The target is a VOC domain-containing protein from a Chloroflexota bacterium.

Target sequence: MFKGIRGVFIRVADLEEATERYLRLFGGTLTQRHAFEDLGFDTSVITYDNGTYIELISPLDEEGPVARALRSRGEGLHQISFDNDDPRACVEHLRDSEVRLVNDPGRGEPVTQQIFVHPRDVNGVLVQVGNTPFD

Starting binder sequence: MDKLFKYYLGIILAILYEEYGDPKNNKKFNKILYKELEKMKKKGKMKNTKILEEAMKKVKEKLK

This is the structural model for those sequences.
């Protein structure tokens, strides 16, 4: 089942300033720095010795989904990712719990993309099921 | 489609599905969408998120 939080995504307006700030304040190692222009956002991943991460995301496309989320919700926590040893069992548990899933293809179907719990059922927080996709 | 891109495509699709709602018949929708996006990316036509959202609209209409 779920084994706690592996990482978080944080929306930020200025990726370089936020990356510098998080490294200075909290340490860790910058393990990924990548611009996804075709997806309209930029990203930094800071990892820690215990295997957890902080991922900072900022818009590159001012009309894209990350830019819209930043305008409507401001800077702050975008999502949390839960770790687990068995993503199939976790998804089945969530389906049985009648929460609203995002990207759920349905029972008996392969999972070919990330699956999330919708924020409306978890106090406004987008929750990623870690280790998805698994097919 | 490379694993890094596909991972972050999933992150972006979650935002979009929150905005638009999950599509009916999510399995079929995603299968067609991913094939279309892979073709566009190989042809160098996947330039921005407008193209992604237009592809989603096209697939949604095709499955009505």

All structures and binding outcomes here are model predictions, and experiments might show something different.

Problem. What happens when the binder's first helix takes two swaps, I to Y at position 12 and I to Q at position 15?

Solution. Predicted affinity is far lower, and the variant cannot be placed reliably. In the starting design, I12 rests against target L39, F41 and P65, and I15 against target P65 and H78. This largely nonpolar patch plausibly suits isoleucine better than a bulky tyrosine or a polar glutamine, though either swap could be responsible. The start remains the working design.

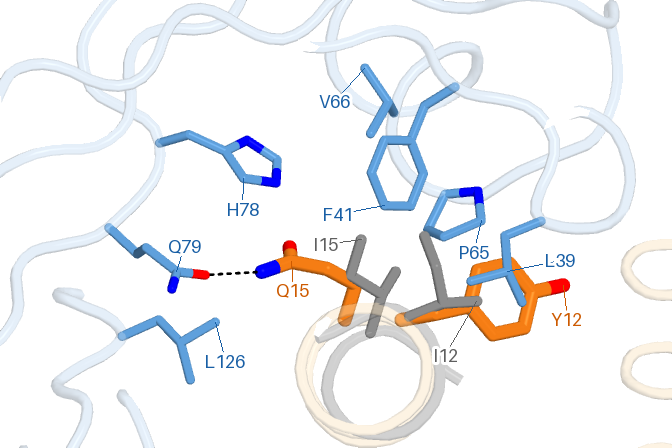
I to Y at position 12 and I to Q at position 15 near target F41, P65 and H78, with old side chains gray, new ones orange and target residues blue. Dashes in these pictures mark polar contacts in a single prediction; the text follows the consensus of the predictions, so the two can differ.

Problem. How does the binder fare with L to V at position 4 and Y to F at position 8, both in helix 1?

Solution. It ranks far worse, with an uncertain binding mode. Binder L4 contacts target F36, while Y8 lies among target F9, F36 and F41 and hydrogen-bonds to Q32 and E55. Phenylalanine lacks the hydroxyl for such bonds and valine has a shorter reach, so both could contribute.

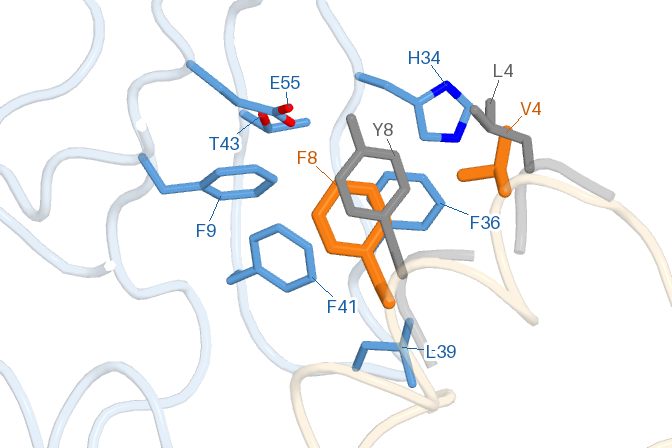
L to V at position 4 and Y to F at position 8, overlaid on the earlier pose near target F36, F41 and E55.

Problem. What follows from L to I at position 4 and G to E at position 10, in the same helix?

Solution. The calculation favors this variant, which becomes the working design. Binder I4 meets target H34 and P133 in place of F36, which binder F5 picks up. G10 only grazed the target, whereas E10 lies along target Q113 and Q114 and hydrogen-bonds to the Q114 backbone. Glutamate also generally supports a helix better than glycine. These gains seem to outweigh the hydrogen bonds lost from binder Y7 to target Q128 and from Y8 to Q32, but neither swap can be credited alone.

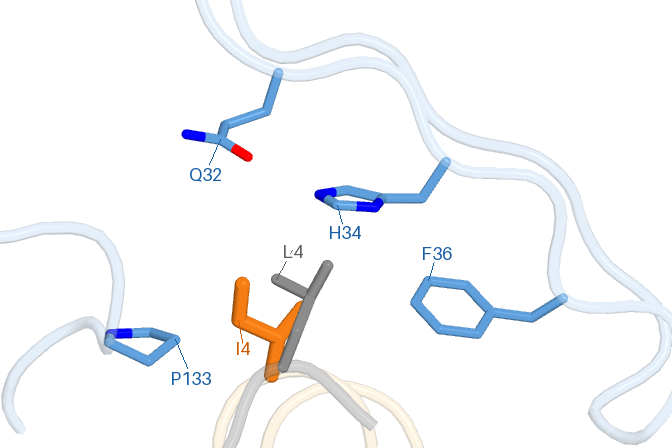
L to I at position 4, with target H34, F36 and P133.

Problem. With I4 and E10 in place, what do Y to I at position 7 and E to K at position 19 do to helix 1?

Solution. The variant is strongly disfavored by the calculation and has no dependable placement. Binder Y7 nestles among target F9, Q114 and T132 to F134 and hydrogen-bonds to E55, a role isoleucine is unlikely to fill. Binder E19 forms a salt bridge with target R68, which lysine would probably repel.

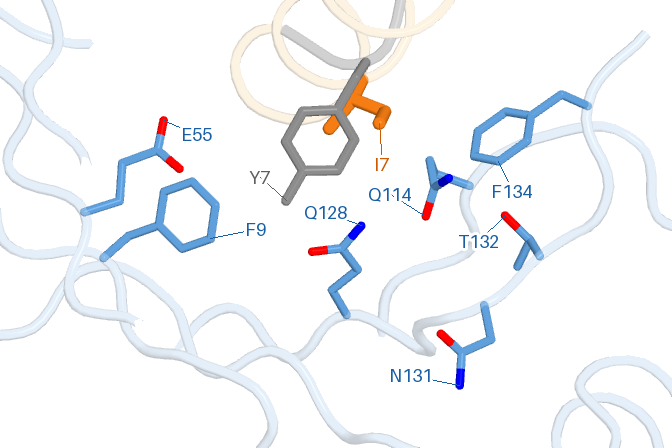
Y to I at position 7, with target F9, E55, Q114 and F134.

Problem. What about Y to A at position 7 with I to V at position 12?

Solution. Predicted affinity falls sharply, and the modelled complex is unreliable. Alanine removes the ring and hydroxyl of binder Y7, while valine trims the side chain facing target F41 and P65. Both swaps probably leave empty space at the interface.

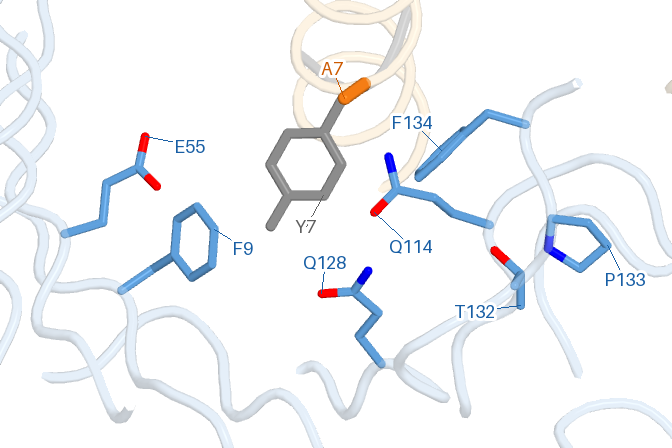
Y to A at position 7, with target F9, E55, Q114 and F134.

Problem. How does the binder respond to Y to D at position 34, in helix 2, and M to Y at position 46, in the following loop?

Solution. It ranks much worse and finds no convincing pose. Binder Y34 leans on target N103 and Q113 and hydrogen-bonds to N103, and a short, charged aspartate may not span that gap. M46 only brushes target D38, so its contacts say little about the tyrosine's effect.

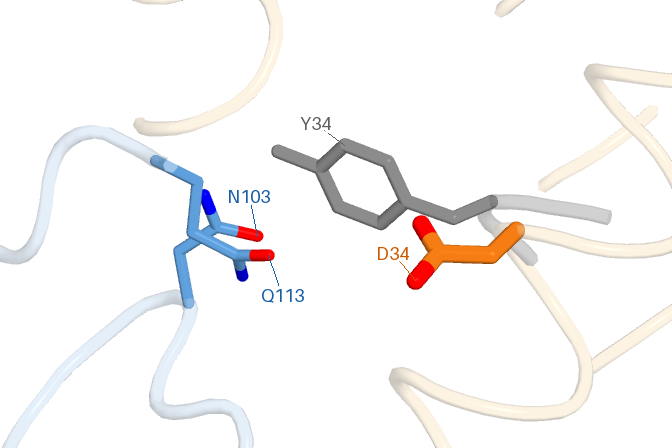
Y to D at position 34, overlaid on the earlier pose near target N103 and Q113.

Problem. What is the effect of E to G at position 10 together with M to L at position 46?

Solution. The calculation strongly disfavors the pair and leaves the pose in doubt. Glycine gives up the side chain that meets target Q113 and Q114 and may loosen helix 1. Yet the starting design docks with G10, and M46 has little contact to lose, so contacts do not fully explain so large a drop.

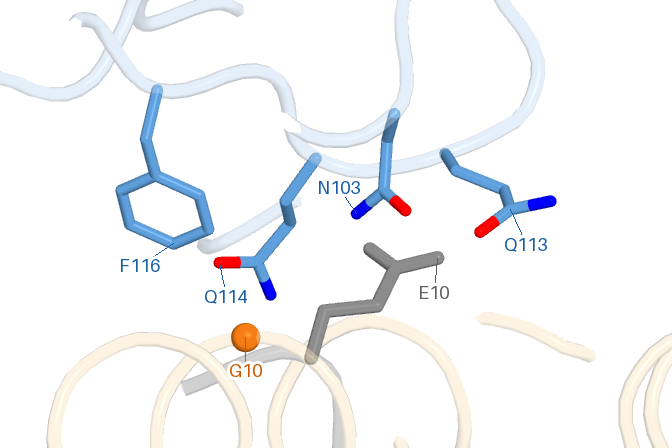
E to G at position 10, with target Q113, Q114 and F116.

Problem. How do Y to K at position 7 and N to E at position 30, in helices 1 and 2, affect the binder?

Solution. Predicted affinity is much lower, with no trustworthy pose. Lysine could in principle pair with target E55, but like isoleucine and alanine it lacks the broad ring of Y7. Binder N30 hydrogen-bonds to target N103 and Q113, and glutamate is longer and cannot donate such bonds. Either change might matter.

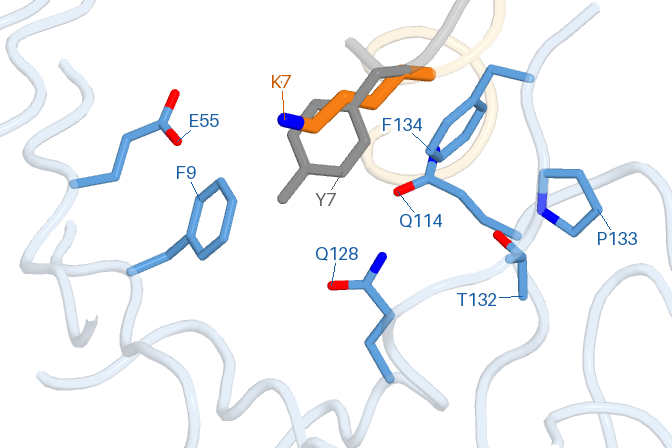
Y to K at position 7, with target F9, E55, Q114 and F134.

Problem. What comes of M to F at position 46 and, in helix 3, E to Y at position 53?

Solution. The variant ranks worse. Binder F46 gains contact with target D38 and L39. Y53 lies against target R68 and hydrogen-bonds to it and to the E63 backbone, but the salt bridge from E53 is gone. Binder K6 also loses its hydrogen bond to the target T112 backbone. The new contacts apparently fail to repay these losses.

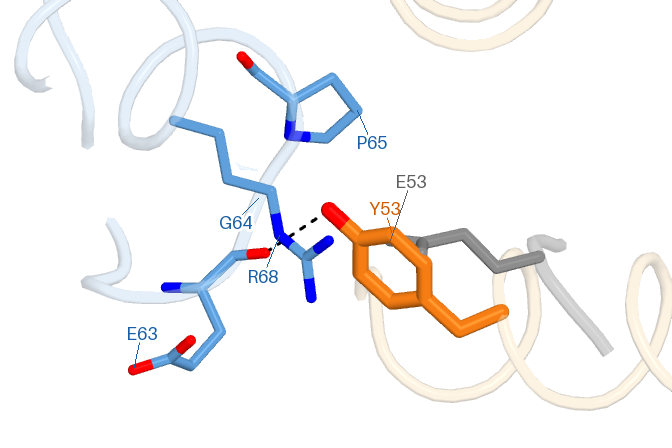
E to Y at position 53, with target E63, P65 and R68.

Problem. How does the binder do with N to V at position 30 and T to L at position 49, in helices 2 and 3?

Solution. It is heavily disfavored by the calculation. Binder N30 hydrogen-bonds to target N103 and Q113, while T49 touches target L39 and P65 and makes a backbone hydrogen bond with D38. Neither replacement keeps a lasting contact, which suggests that small polar side chains fit these edges better than greasy ones.

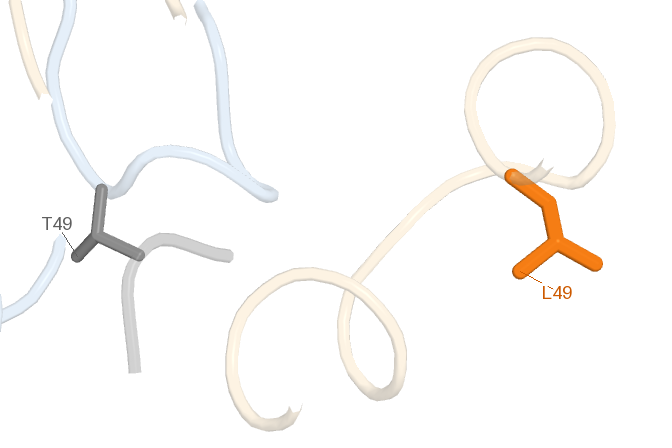
T to L at position 49, with the old binder overlaid on the new pose and no target residue drawn.

Problem. What results from L to F at position 16, in helix 1, and K to R at position 31, in helix 2?

Solution. Predicted affinity drops steeply, and the docking becomes uncertain. Binder L16 sits against target P65, where a rigid ring may be too large. K31 hardly reaches target E109, and arginine keeps its charge, so crowding at position 16 is the likelier, though unproven, cause.

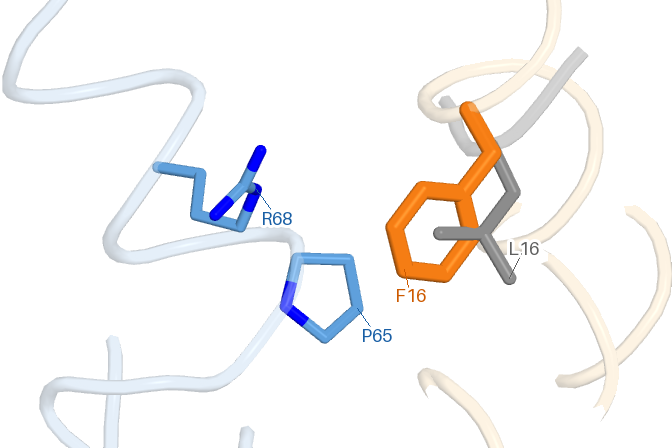
L to F at position 16, with target P65 and R68.

Problem. How does helix 1 take F to N at position 5 and I to Y at position 15?

Solution. This variant ranks far worse and lacks a credible pose. Binder F5 covers target F36, D38 and L39, a nonpolar contact that asparagine would struggle to replace. I15 fits against target P65, V66 and H78, where tyrosine may find too little room.

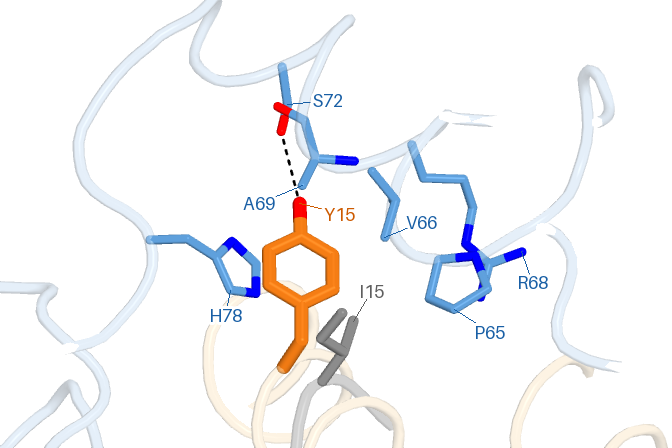
I to Y at position 15, with target P65, V66 and H78.

Problem. What if the binder has I to L at position 4 and I to E at position 15?

Solution. Predicted affinity is far lower, and the pose moves. Binder L4 returns to target F36, leaving H34 and P133. E15 forms a salt bridge with target R73 and a hydrogen bond with H78, but abandons P65 and V66. Glutamine, tyrosine and glutamate at position 15 all appear in poorly ranked variants, suggesting that this site prefers a compact nonpolar side chain, though each comes with a second swap.

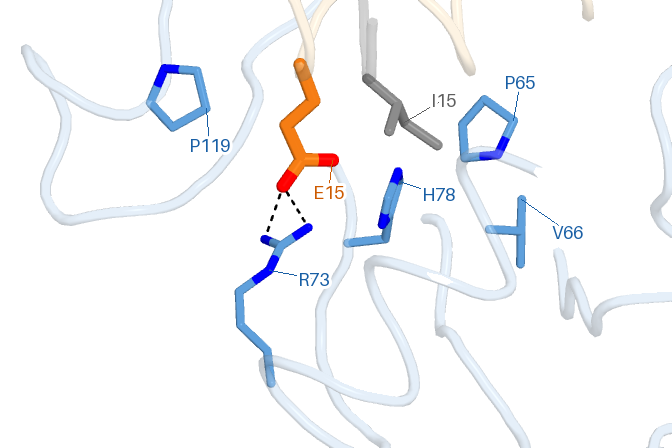
I to E at position 15, with target P65, V66, R73 and H78.

Problem. What do E to N at position 10 and N to A at position 30 bring?

Solution. The calculation disfavors them by a wide margin. Binder N10 still hydrogen-bonds to target Q113 and Q114, but the bond from this position to the Q114 backbone disappears. A30 loses the links to target N103, Q113 and P105. Alongside the glutamate and valine variants, this points to a useful role for N30 without isolating it.

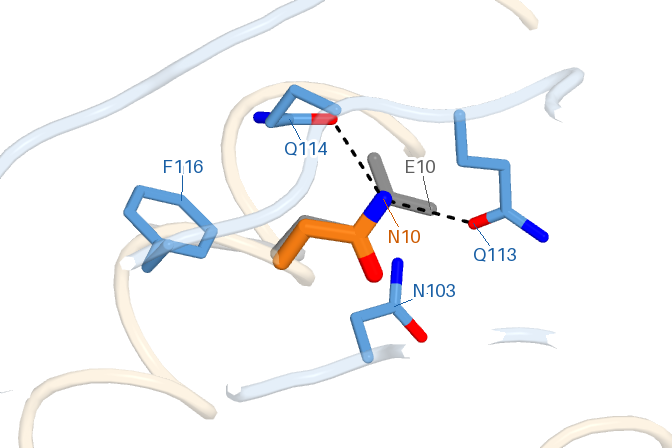
E to N at position 10, with target N103, Q113 and Q114.

Problem. How do K to N at position 31 and E to K at position 53 play out?

Solution. The variant ranks much worse, and its placement is doubtful. Binder K31 has only a glancing contact with target E109, but E53 pairs with target R68. Lysine would replace that attraction with repulsion, a reading consistent with the tyrosine variant, which also loses the salt bridge.

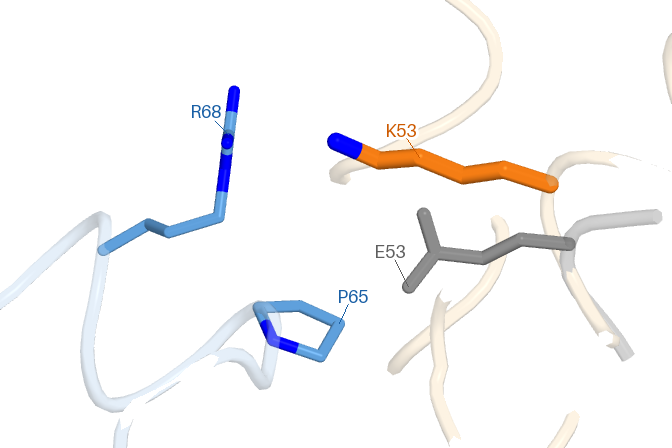
E to K at position 53, with target P65 and R68.

Problem. What happens with D to E at position 22 and M to L at position 46, both in binder loops?

Solution. Predicted affinity is higher, and this variant becomes the working design. Binder D22 has no persistent contact, but E22, one carbon longer, reaches target V102 and hydrogen-bonds to the N103 backbone. L46 settles against target D38. Binder N26 gains a hydrogen bond to N103 as Y34 loses one. The swaps may share the credit, and the presence of L46 here suggests that G10 was the liability in their earlier pairing.

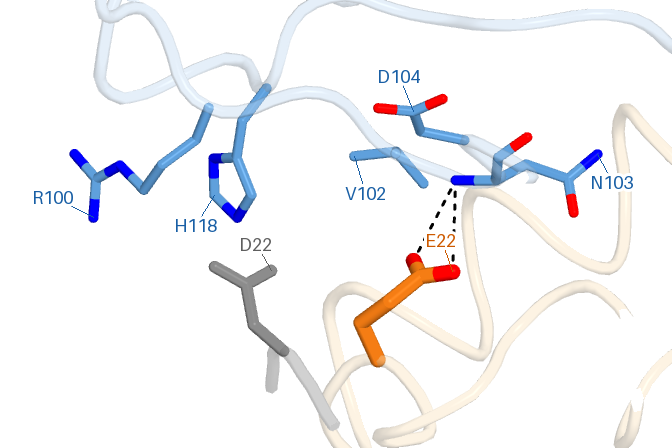
D to E at position 22, with target V102, N103 and D104.

The best design overall carries L to I at position 4, G to E at position 10, D to E at position 22 and M to L at position 46. It ranks far better than the start, with a confidently predicted interface.

Final binder sequence: MDKIFKYYLEIILAILYEEYGEPKNNKKFNKILYKELEKMKKKGKLKNTKILEEAMKKVKEKLK

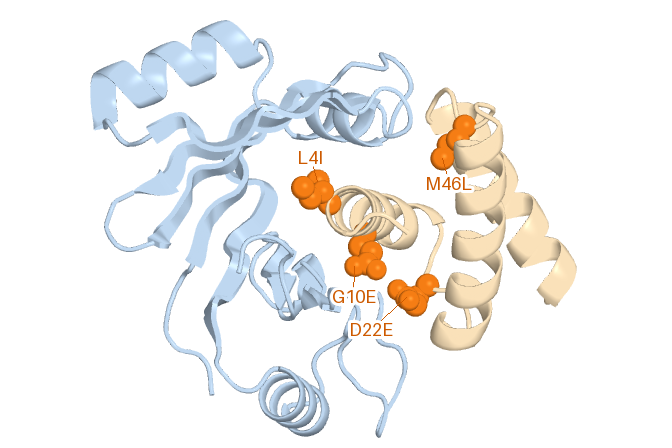
The final complex, with the target pale blue, the binder pale orange and side chains that differ from the start as orange spheres.

Because swaps come in pairs, the preferences at single positions are inferences. The predictions favor a binder whose first helix carries the interface, with aromatic F5, Y7 and Y8 against the target surface around F9, F36 and F134, and the Y8 hydroxyl reaching target E55. Binder I4 meets target H34, I11 and A14 cover target F116, and aliphatic I12, I15 and L16 surround target P65.

Around this core, the calculation favors glutamates at binder positions 10 and 22 that reach the target backbone at Q114 and N103, and acidic residues at 19 and 53 facing target R68. Small polar N30 and T49 suit the edges, and leucine fits at 46. The predictions argue against removing the aromatic rings, putting bulky or polar groups at positions 12, 15 and 16, stripping the polar groups from 30 and 49, or placing positive charge opposite target R68.